# An antibody Fv against a Latilactobacillus DUF1827 family protein

A lysine on a loop of the target, a DUF1827 family protein from Latilactobacillus, sat among aromatic and acidic side chains of the starting antibody. Nearby lay several acidic target residues and stretches of strand. All structures and binding changes described here were computed, and none was checked by measurement.

Target sequence: MRLINITNSYHRLVTQQLATTKADYVSVYSLGKTTVLFTRSSKTREILLKNDKRHIQQAEIDFVLKELVDIDSTDDVEILNDGSLVEITIPTPSTTAS

Starting Fv: VH: QVQLQESGAEVMKPGASVKISCKATGYKFTKYYMEWVKQRPGHGLEWIGEIDPDKGTAYYNEKFKGKATFTADTSSNTAYMQLSSLTSEDSAVYYCARFTASGLYWGQGTTLTVSS VL: DIELTQSPATLSVTPGDSVSLSCRASQSVSTKLHWYQQKSHESPRLLIKYISRRNSGIPSRFSGSGSGTDFTLSINSVETEDFGMYFCQQQYSSAITFGGGTKLEIK

Predicted starting complex, target first:
């Protein structure tokens, strides 16, 4: 499995997401036929996985958590799995990382 | 065993200032924002603002700018809210709450009474 | 800021009645809508997270529904311990907001 950054092909979605969520950073990836939206703000990091043809697989969830976020056992993670749409919310750590 | 222990009830005169504390245990204090919420009878819950306890950066509801000031002490894992120039409108229960992915984790509340 | 409007302000019922409480947002809050119960002299208690997910230990008579801007908390067969205040809360925006609350009281 490999994430391909396709953010430049999704300018309208990225602009809309930045405006509606007041995010610091938005990126879009393809994972095969699964689209991955990453949104980062001062308070949360969010990953949305969507596939129009099938349910999101646990392996895809595990992969994006490993690749897009560096979480440890103290991180509070909420996963909302609605089959073909999975929403992952991690509180952005209150950190000094620059 | 996350616990947020707020300081005890306060009775203050108009024009004074008060500092409410919120001691956090059972989690990494610097890793999560601390929220502050006001509750008056008949007015529901009002978000006052929040602090990043690691950076010390505070964000305020516009309504409370100039009224509330947030600080955090990472050596004691304690967040503070100071309310200045007290009036009867400041009489309320004040909550600290930890921001989580699934809502807020609430302290027990601090009752403030401002009486002439 | 995203305004949350709850209705009705007060709901007077007899134990055993089924009720619905409304929360409406001034703009979409996506899935980031939570419900709390608050009894007299207590801190708020998380009932329902993410619109429809019951928090651990919450009885099955509580359920949530809705999407985007229009949300409902339902209590099937109200019990005497259910009387108190109910609040919705959003955390879609960085500025957290709450609904004005619905008081559930005995008729």
């Amino acid at each position: 499995m490999r994430l391909i950054n396709i953010t430049n092909s999704y300018h309208r979605l990225v602009t809309q997401q930045l405006a509606t969520t007041k995010a610091d950073y938005v990126s879009v990836y393809s994972l095969g036929k699964t689209t991955v939206l990453f949104t980062r703000s001062s308070k949360t990091r969010e990953i949305l996985l969507k596939n129009d043809k099938r349910h999101i697989q646990q392996a895809e969830i595990d992969f994006v958590l490993k690749e897009l976020v560096d979480i440890d056992s103290t991180d509070d993670v909420e996963i909302l799995n609605d089959g073909s749409l999975v929403e992952i919310t991690i509180p952005t750590p209150s950190t000094t990382a620059s | 065993q996350v616990q947020l222990q707020e300081s005890g009830a306060e009775v203050m005169k108009p024009g004074a200032s008060v500092k409410i504390s919120c001691k956090a245990t059972g989690y990494k204090f610097t890793k999560y924002y601390m929220e502050w919420v006001k509750q008056r009878p008949g007015h529901g819950l009002e978000w006052i603002g929040e602090i990043d306890p690691d950076k010390g950066t505070a964000y305020y509801n516009e309504k409370f700018k100039g009224k509330a000031t947030f600080t955090a002490d990472t050596s004691s894992n304690t967040a503070y809210m100071q309310l200045s120039s007290l009036t009867s409108e400041d009489s309320a229960v004040y909550y600290c709450a930890r921001f989580t992915a699934s809502g807020l984790y609430w302290g027990q509340g601090t009752t403030l009474t401002v009486s002439s | 800021d995203i305004e949350l409007t709850q209705s009705p302000a007060t709901l007077s019922v007899t134990p055993g009645d089924s009720v619905s409480l409304s929360c409406r947002a001034s703009q979409s809050v996506s899935t980031k809508l939570h419900w709390y119960q608050q009894k007299s002299h207590e801190s708020p208690r998380l009932l329902i997270k993410y619109i429809s997910r019951r928090n651990s230990g919450i009885p099955s008579r509580f359920s949530g529904s809705g999407s985007g801007t229009d949300f409902t908390l339902s209590i099937n067969s109200v019990e005497t311990e259910d009387f108190g205040m109910y609040f919705c809360q959003q955390q879609y925006s960085s500025a957290i907001t709450f609904g004005g609350g619905t008081k559930l009281e005995i008729k």

Numbering is sequential along each chain. Antibody residues carry VH or VL, and residues without a chain label belong to the target. The starting Fv was the initial running best.

## The VH loops around Lys43 and Asp76

The first design combined VH Y32H and VH F99A. VH Tyr32 had hydrogen-bonded to the backbone of Thr74 and Asp76 and rested against Pro91, while VH Phe99 lay against Lys43, the loop lysine, and Thr44. The pair was predicted to destabilize the complex greatly. No reliable binding mode emerged, perhaps because alanine left a gap beside Lys43.

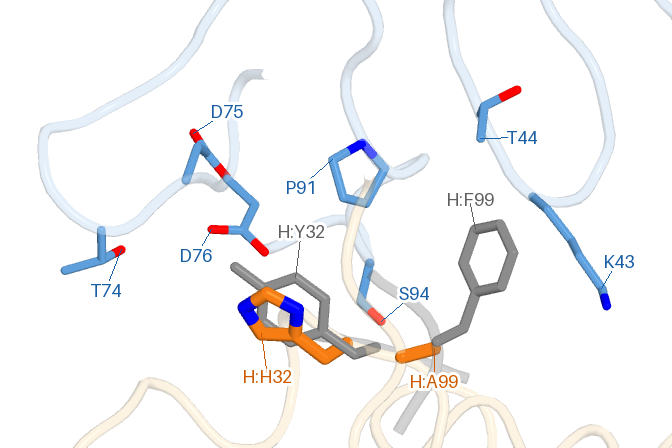
VH Y32H and F99A near target Lys43, Thr44 and Asp76, with old side chains gray, new ones orange and target residues blue. Throughout, dashed lines are the polar contacts of just the one model drawn; the text follows the consensus of the predictions, so the two can differ.

Next came VH K28Q, K31F and A101M. VH Lys28 had grazed Thr74, VH Lys31 had formed salt bridges with Asp72 and Asp75, and VH Ala101 had touched Thr89 and Pro91 while its backbone bonded to Asp76. This design ranked far lower. Its placement was uncertain, leaving lost charge pairing and crowding by methionine as possible causes.

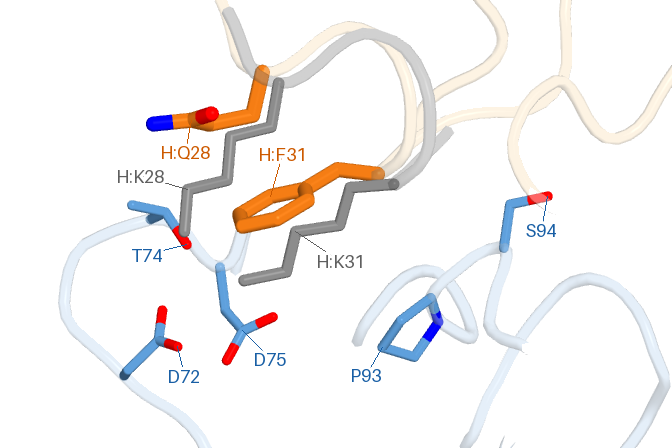
VH K31F and K28Q, overlaid on the earlier pose, near target Asp72, Thr74 and Asp75.

VH Y32R and F99L replaced the rings beside Asp76 and Lys43, and VL Y92N replaced one against Thr21. The result was a large predicted loss. The complex could not be modelled with confidence; removing so much aromatic surface may have been responsible.

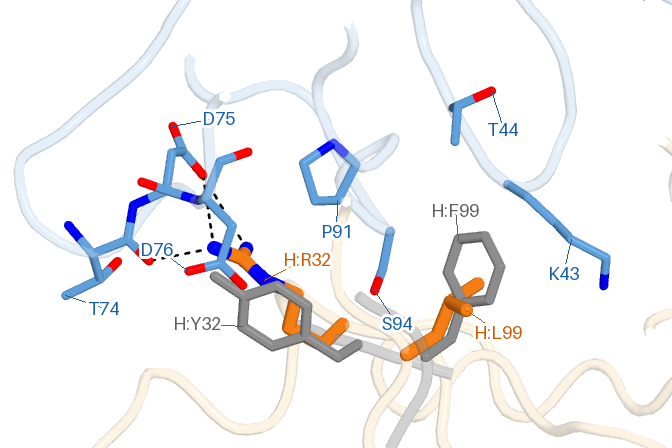
VH Y32R and F99L near target Lys43, Thr44, Asp76 and Pro91.

Another design joined VH Y32H, VH A101V and VL Y92L, at residues that had touched Asp76, the Thr89 and Pro91 patch, and Thr21, respectively. It was predicted to strengthen binding and became the running best. VH Val101 kept the backbone bond and extended its contacts across Asp76, Val77, Glu78 and Ile90, suggesting that a small branched side chain filled the space better. VH His32 touched Asp76 without the tyrosine's hydrogen bonds, and VL Leu92 still met Thr21. No mutation was tested alone.

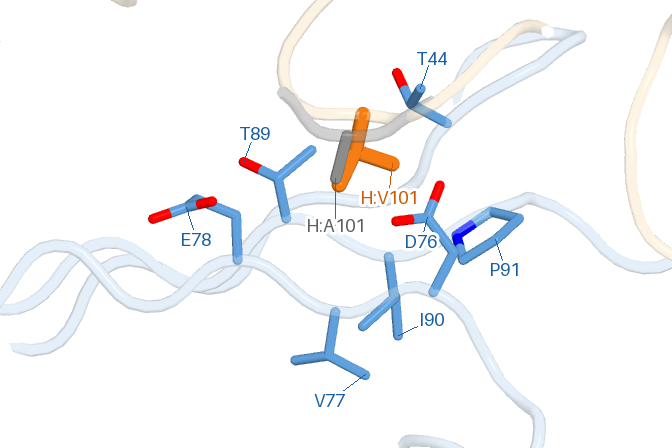
VH A101V among target Asp76, Val77, Glu78, Thr89, Ile90 and Pro91.

## The Glu78 strand and its neighbours

VH K55E, VH V101A and VL R53K followed. VH Lys55 had leaned on Ser94, VH Val101 had spanned Asp76 to Pro91, and VL Arg53 had touched Leu80 and paired with Asp82. A large loss was predicted. VL Lys53 paired with Glu78, VH Glu55 only brushed Thr95, and VH Tyr33 gained a bond to the Ser42 backbone. VH Ala101 retained the backbone bond but otherwise reached just Glu78 and Thr89, making lost packing a likely cause.

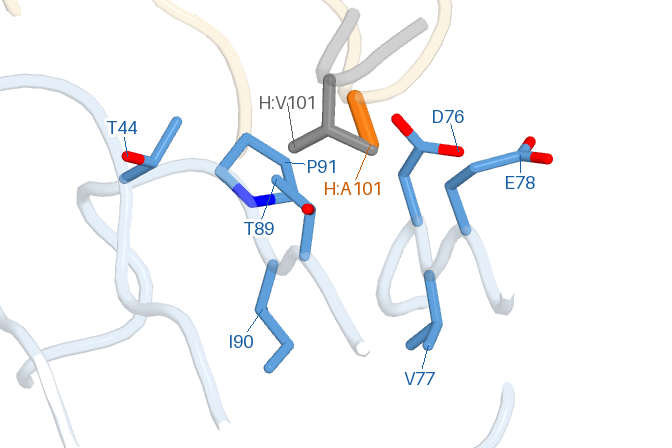
VH V101A near target Asp76, Glu78, Thr89 and Pro91.

VL R53K, at the arginine beside Leu80 and Asp82, was then combined with VL T31N, at a threonine that skimmed Glu87. This design was predicted to stabilize the complex and became the running best. VL Asn31 hydrogen-bonded to Glu87, VL Lys53 engaged the Glu78 carboxylate and Ile79 backbone, and VL Lys49 settled against Glu78. Both new side chains could donate hydrogen bonds to this acidic surface, and either may have helped.

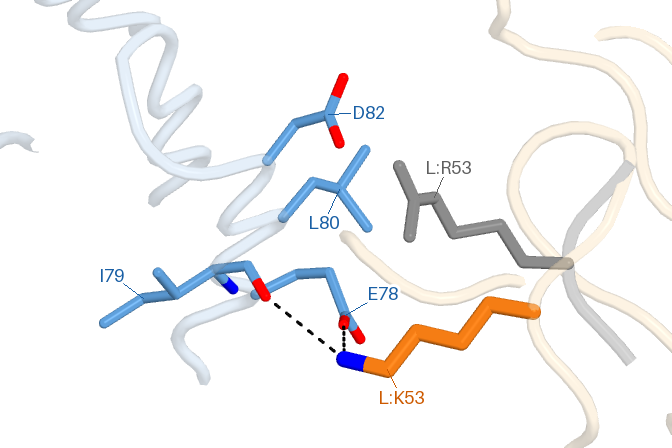
VL R53K near target Glu78, Ile79, Leu80 and Asp82.

## The Lys43 loop and the rim

VH A58T changed a residue with no stable target contact. It came with VH F99A, at the ring against Lys43 and Thr44, and VL S94N, where the backbone bonded to Lys43. The design ranked lower. VL Asn94 kept that bond and touched Lys43, but VH Ala99 merely grazed Asp76, VH Glu35 lost its salt bridge to Lys43, and VH Glu50 no longer packed against it. The phenylalanine had probably helped hold the lysine beside these acids.

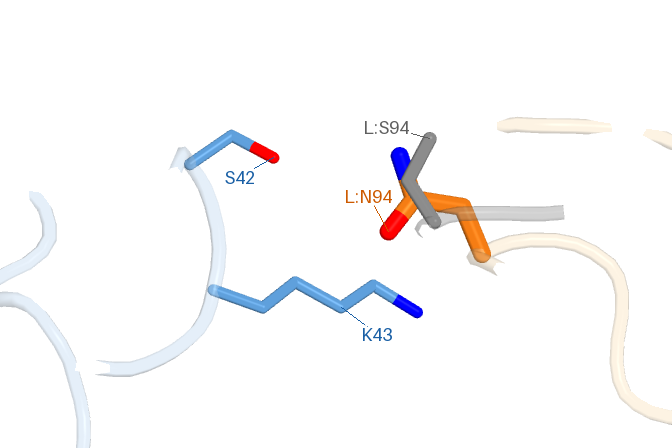
VL S94N beside target Ser42 and Lys43.

VL S94N, at the serine bonded to Lys43, was also tried with VL N55A, which had no steady partner. Predicted binding was essentially unchanged. VL Asn94 now hydrogen-bonded to Ser42, and VL Ala55 stayed clear. This tolerance pointed toward VH F99A as the cause of the preceding loss.

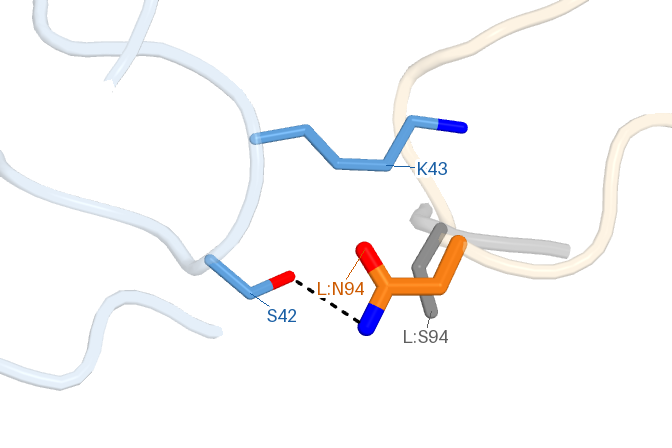
VL S94N near target Ser42 and Lys43.

VH K31H altered a lysine that by now lacked stable contacts, and VL L92R altered the leucine against Thr21. The design ranked about level. VH His31 brushed Ser73 and VL Arg92 bonded to the Thr20 backbone, while VL Lys53 lost its bond to Ile79. These changes may have cancelled out.

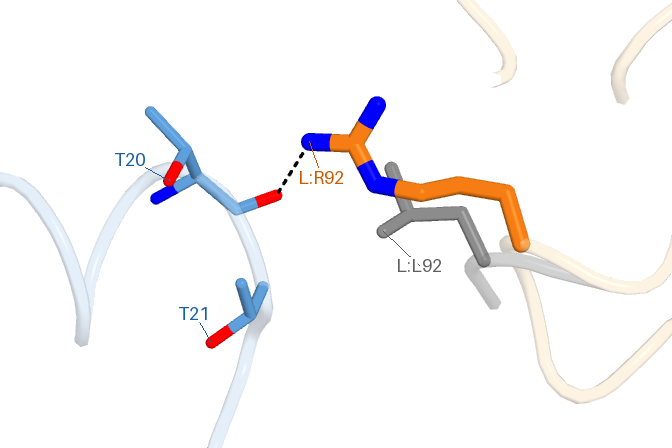
VL L92R beside target Thr20 and Thr21.

VH D54P removed an aspartate hydrogen-bonded to Ser94 and Thr96, and VL L92V shortened the side chain against Thr21. Neither a gain nor a loss was predicted. VH Pro54 rested on Ser94 without those bonds, and VL Val92 only skimmed Thr21, so these outer contacts seemed to contribute little.

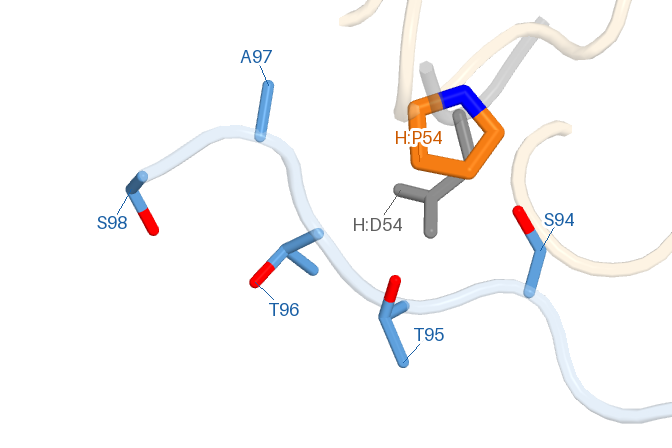
VH D54P along target Ser94, Thr95 and Thr96.

## CDR-H3 and the surrounding loops

VH Y33T, VH V101R and VL L92Q replaced side chains lying against Lys43, the Asp76 to Pro91 patch, and Thr21, respectively. They were predicted to weaken binding sharply. No dependable pose was found. Arginine may have been too long for the valine's space, and threonine too small to cover Lys43.

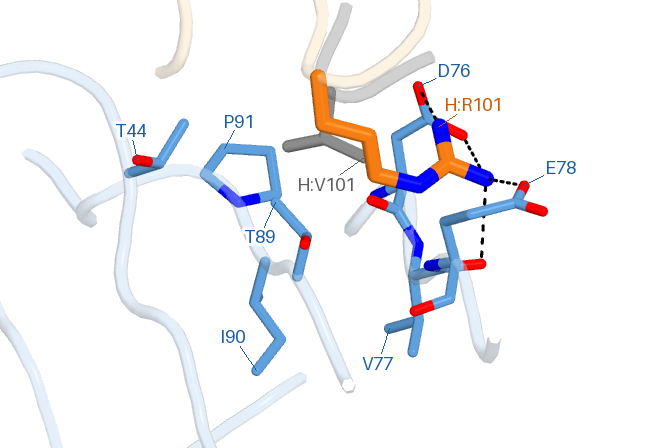
VH V101R near target Asp76, Val77, Thr89 and Pro91.

VH T100R, at a threonine grazing Asp76, was combined with VH V101L and VL L92F, at the contacts with the same patch and Thr21. This design also ranked far lower. Its pose was unresolved, but enlarging adjacent CDR-H3 residues plausibly crowded the interface.

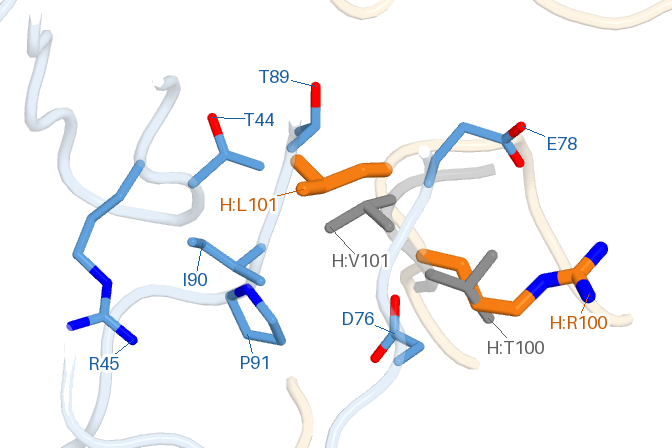
VH V101L and T100R, overlaid on the earlier pose, near target Asp76, Thr89 and Pro91.

The next design carried VH Y33F, K55R and T100I, whose original residues had touched Lys43, Ser94 and, faintly, Asp76. It was predicted to destabilize the complex substantially. VH Phe33 still met Lys43, VH Arg55 lost steady contact, and VH Ile100 pressed against Asp76. VH Ser102 lost its bond to Glu78, hinting at a shifted CDR-H3, though the contacts did not fully explain so large a drop.

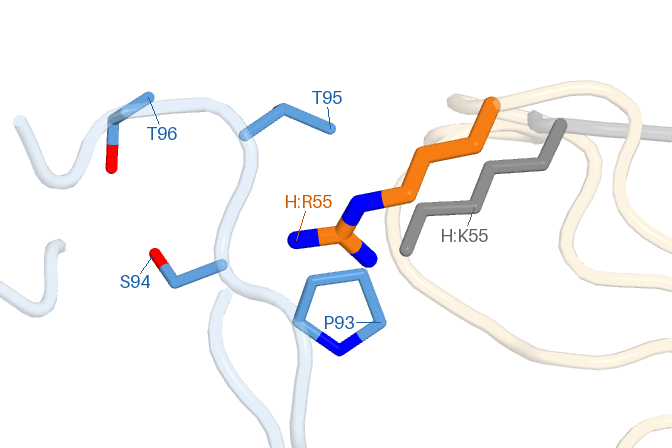
VH K55R near target Pro93, Ser94 and Thr95.

VH T30V changed a residue without steady contacts, while VL S94T and I96V changed the backbone-bonded serine and a lightly touching isoleucine beside Lys43. The ranking hardly moved. VH Val30 stayed clear and both VL residues only brushed Lys43, suggesting that the backbone bond was dispensable.

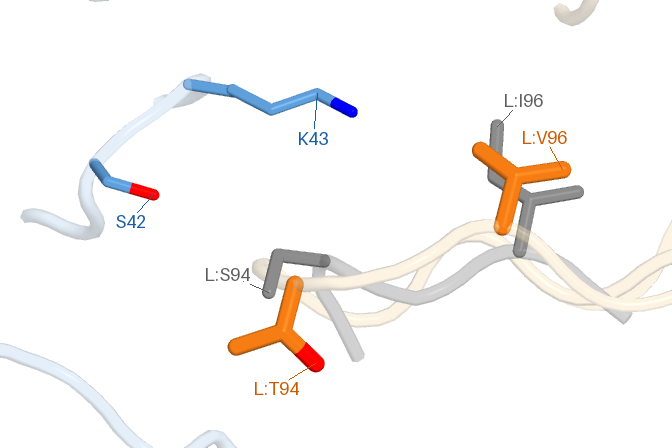
VL S94T and I96V beside target Ser42 and Lys43.

VH D54Q, VH V101A and VL L92T replaced the residues bonded to Ser94 and Thr96, seated between Asp76 and Pro91, and touching Thr21. A large predicted loss followed. VH Gln54 and VL Thr92 made only glancing contacts, VH Ala101 lost the Asp76 bond, and VL Lys53 let go of Glu78 and Ile79. Since the other positions had tolerated substitutions, losing the valine was the likeliest cause.

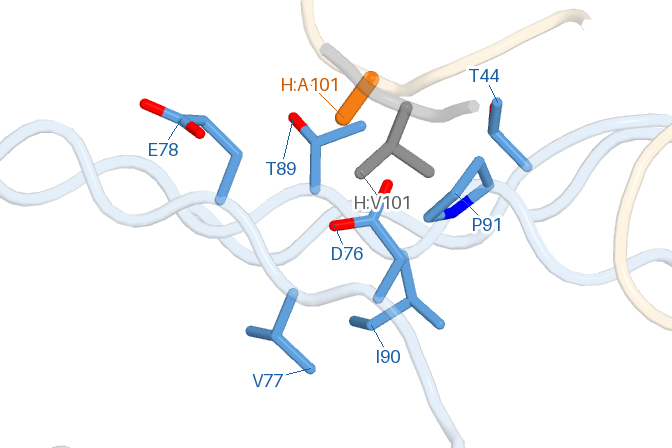
VH V101A near target Asp76, Glu78, Thr89 and Pro91.

VH Y33H and VL S94T changed partners of Lys43, while VH V101S changed the valine between Asp76 and Pro91. The combination was predicted to weaken binding greatly. VL Thr94 held Lys43, but VH His33 only grazed it. VH Ser101 added a hydrogen bond to Asp76 yet packed only against Thr89, and VL Lys53 lost Ile79. The extra bond apparently could not make up for the lost packing.

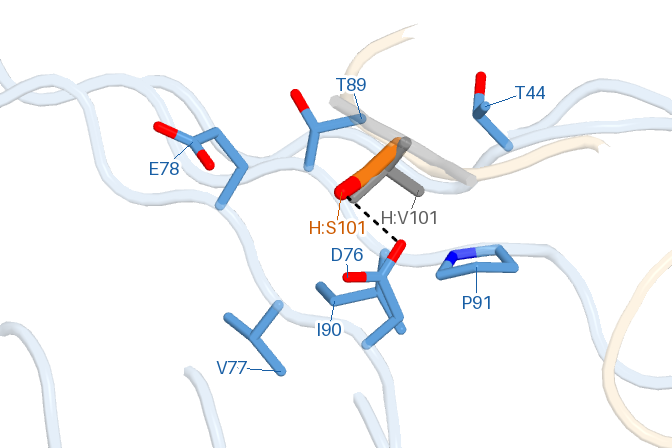
VH V101S near target Asp76, Val77, Thr89 and Pro91.

## The target's C-terminal tail

VH T30I, at a residue with no steady partner, was paired with VL I96T, at the isoleucine skimming Lys43. Predicted binding stayed about the same. VH Ile30 brushed Ser94 and VL Thr96 lost contact, as might be expected of peripheral positions.

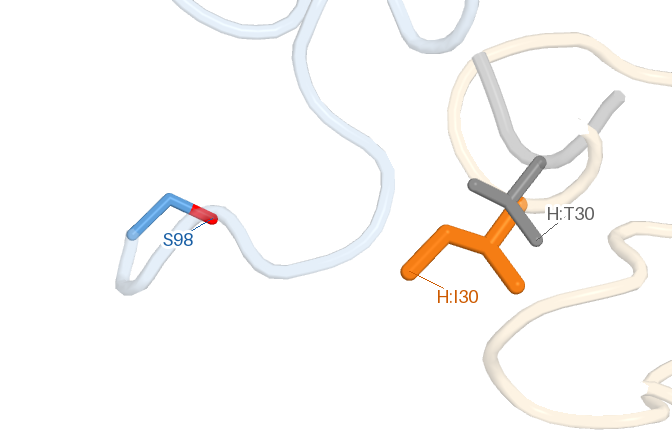
VH T30I near target Ser98.

VH D54K and K55E reversed the charges of residues touching Ser94 and, for the aspartate, Thr96, while VH T100G removed a side chain grazing Asp76. The design ranked alongside the running best. VH Lys54 touched Ser94 and Ala97, VH Glu55 hydrogen-bonded along Ser94 to Thr96, and VH Arg98 paired with Asp76. VH His32 lost Asp76 and VH Val101 lost Val77, which may have offset the new bonds.

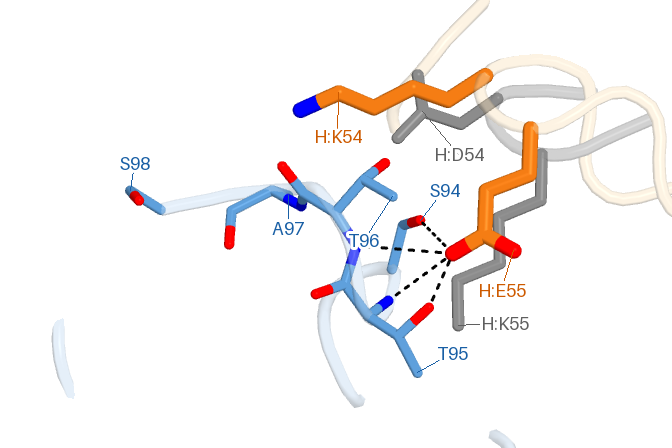
VH D54K and K55E along target Ser94 to Ser98.

## The overall best design

The best design carried VH Y32H and A101V with VL T31N, R53K and Y92L. It ranked far higher than the starting Fv, and its interface was predicted with confidence.

Final Fv: VH: QVQLQESGAEVMKPGASVKISCKATGYKFTKHYMEWVKQRPGHGLEWIGEIDPDKGTAYYNEKFKGKATFTADTSSNTAYMQLSSLTSEDSAVYYCARFTVSGLYWGQGTTLTVSS VL: DIELTQSPATLSVTPGDSVSLSCRASQSVSNKLHWYQQKSHESPRLLIKYISKRNSGIPSRFSGSGSGTDFTLSINSVETEDFGMYFCQQQLSSAITFGGGTKLEIK

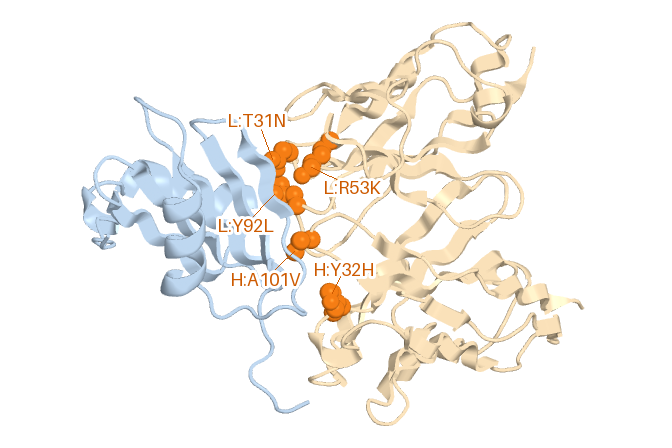
The final complex, with the target pale blue, the Fv pale orange and side chains differing from the start as orange spheres.

## What the target favors

The predictions favored a compact, branched hydrophobic residue at VH 101, between Asp76 and the Thr89 to Pro91 strand. Every design that replaced the valine ranked far lower, although each carried other mutations. Around Lys43, they favored keeping aromatic VH Tyr33 and Phe99 together with acidic VH Glu35 and Glu50.

The acidic surface suited positive charges and hydrogen-bond donors: VL Lys49, VL Lys53 and VH Ser102 at Glu78, VL Lys32 at Glu46 and Glu87, and VL Asn31 at Glu87, with VL Tyr50 covering Leu80. VH 30 and 54 and VL 92, 94 and 96 accepted varied side chains. The predictions argued against enlarging VH 100, making VH 101 longer, smaller or polar, and removing the rings beside Lys43.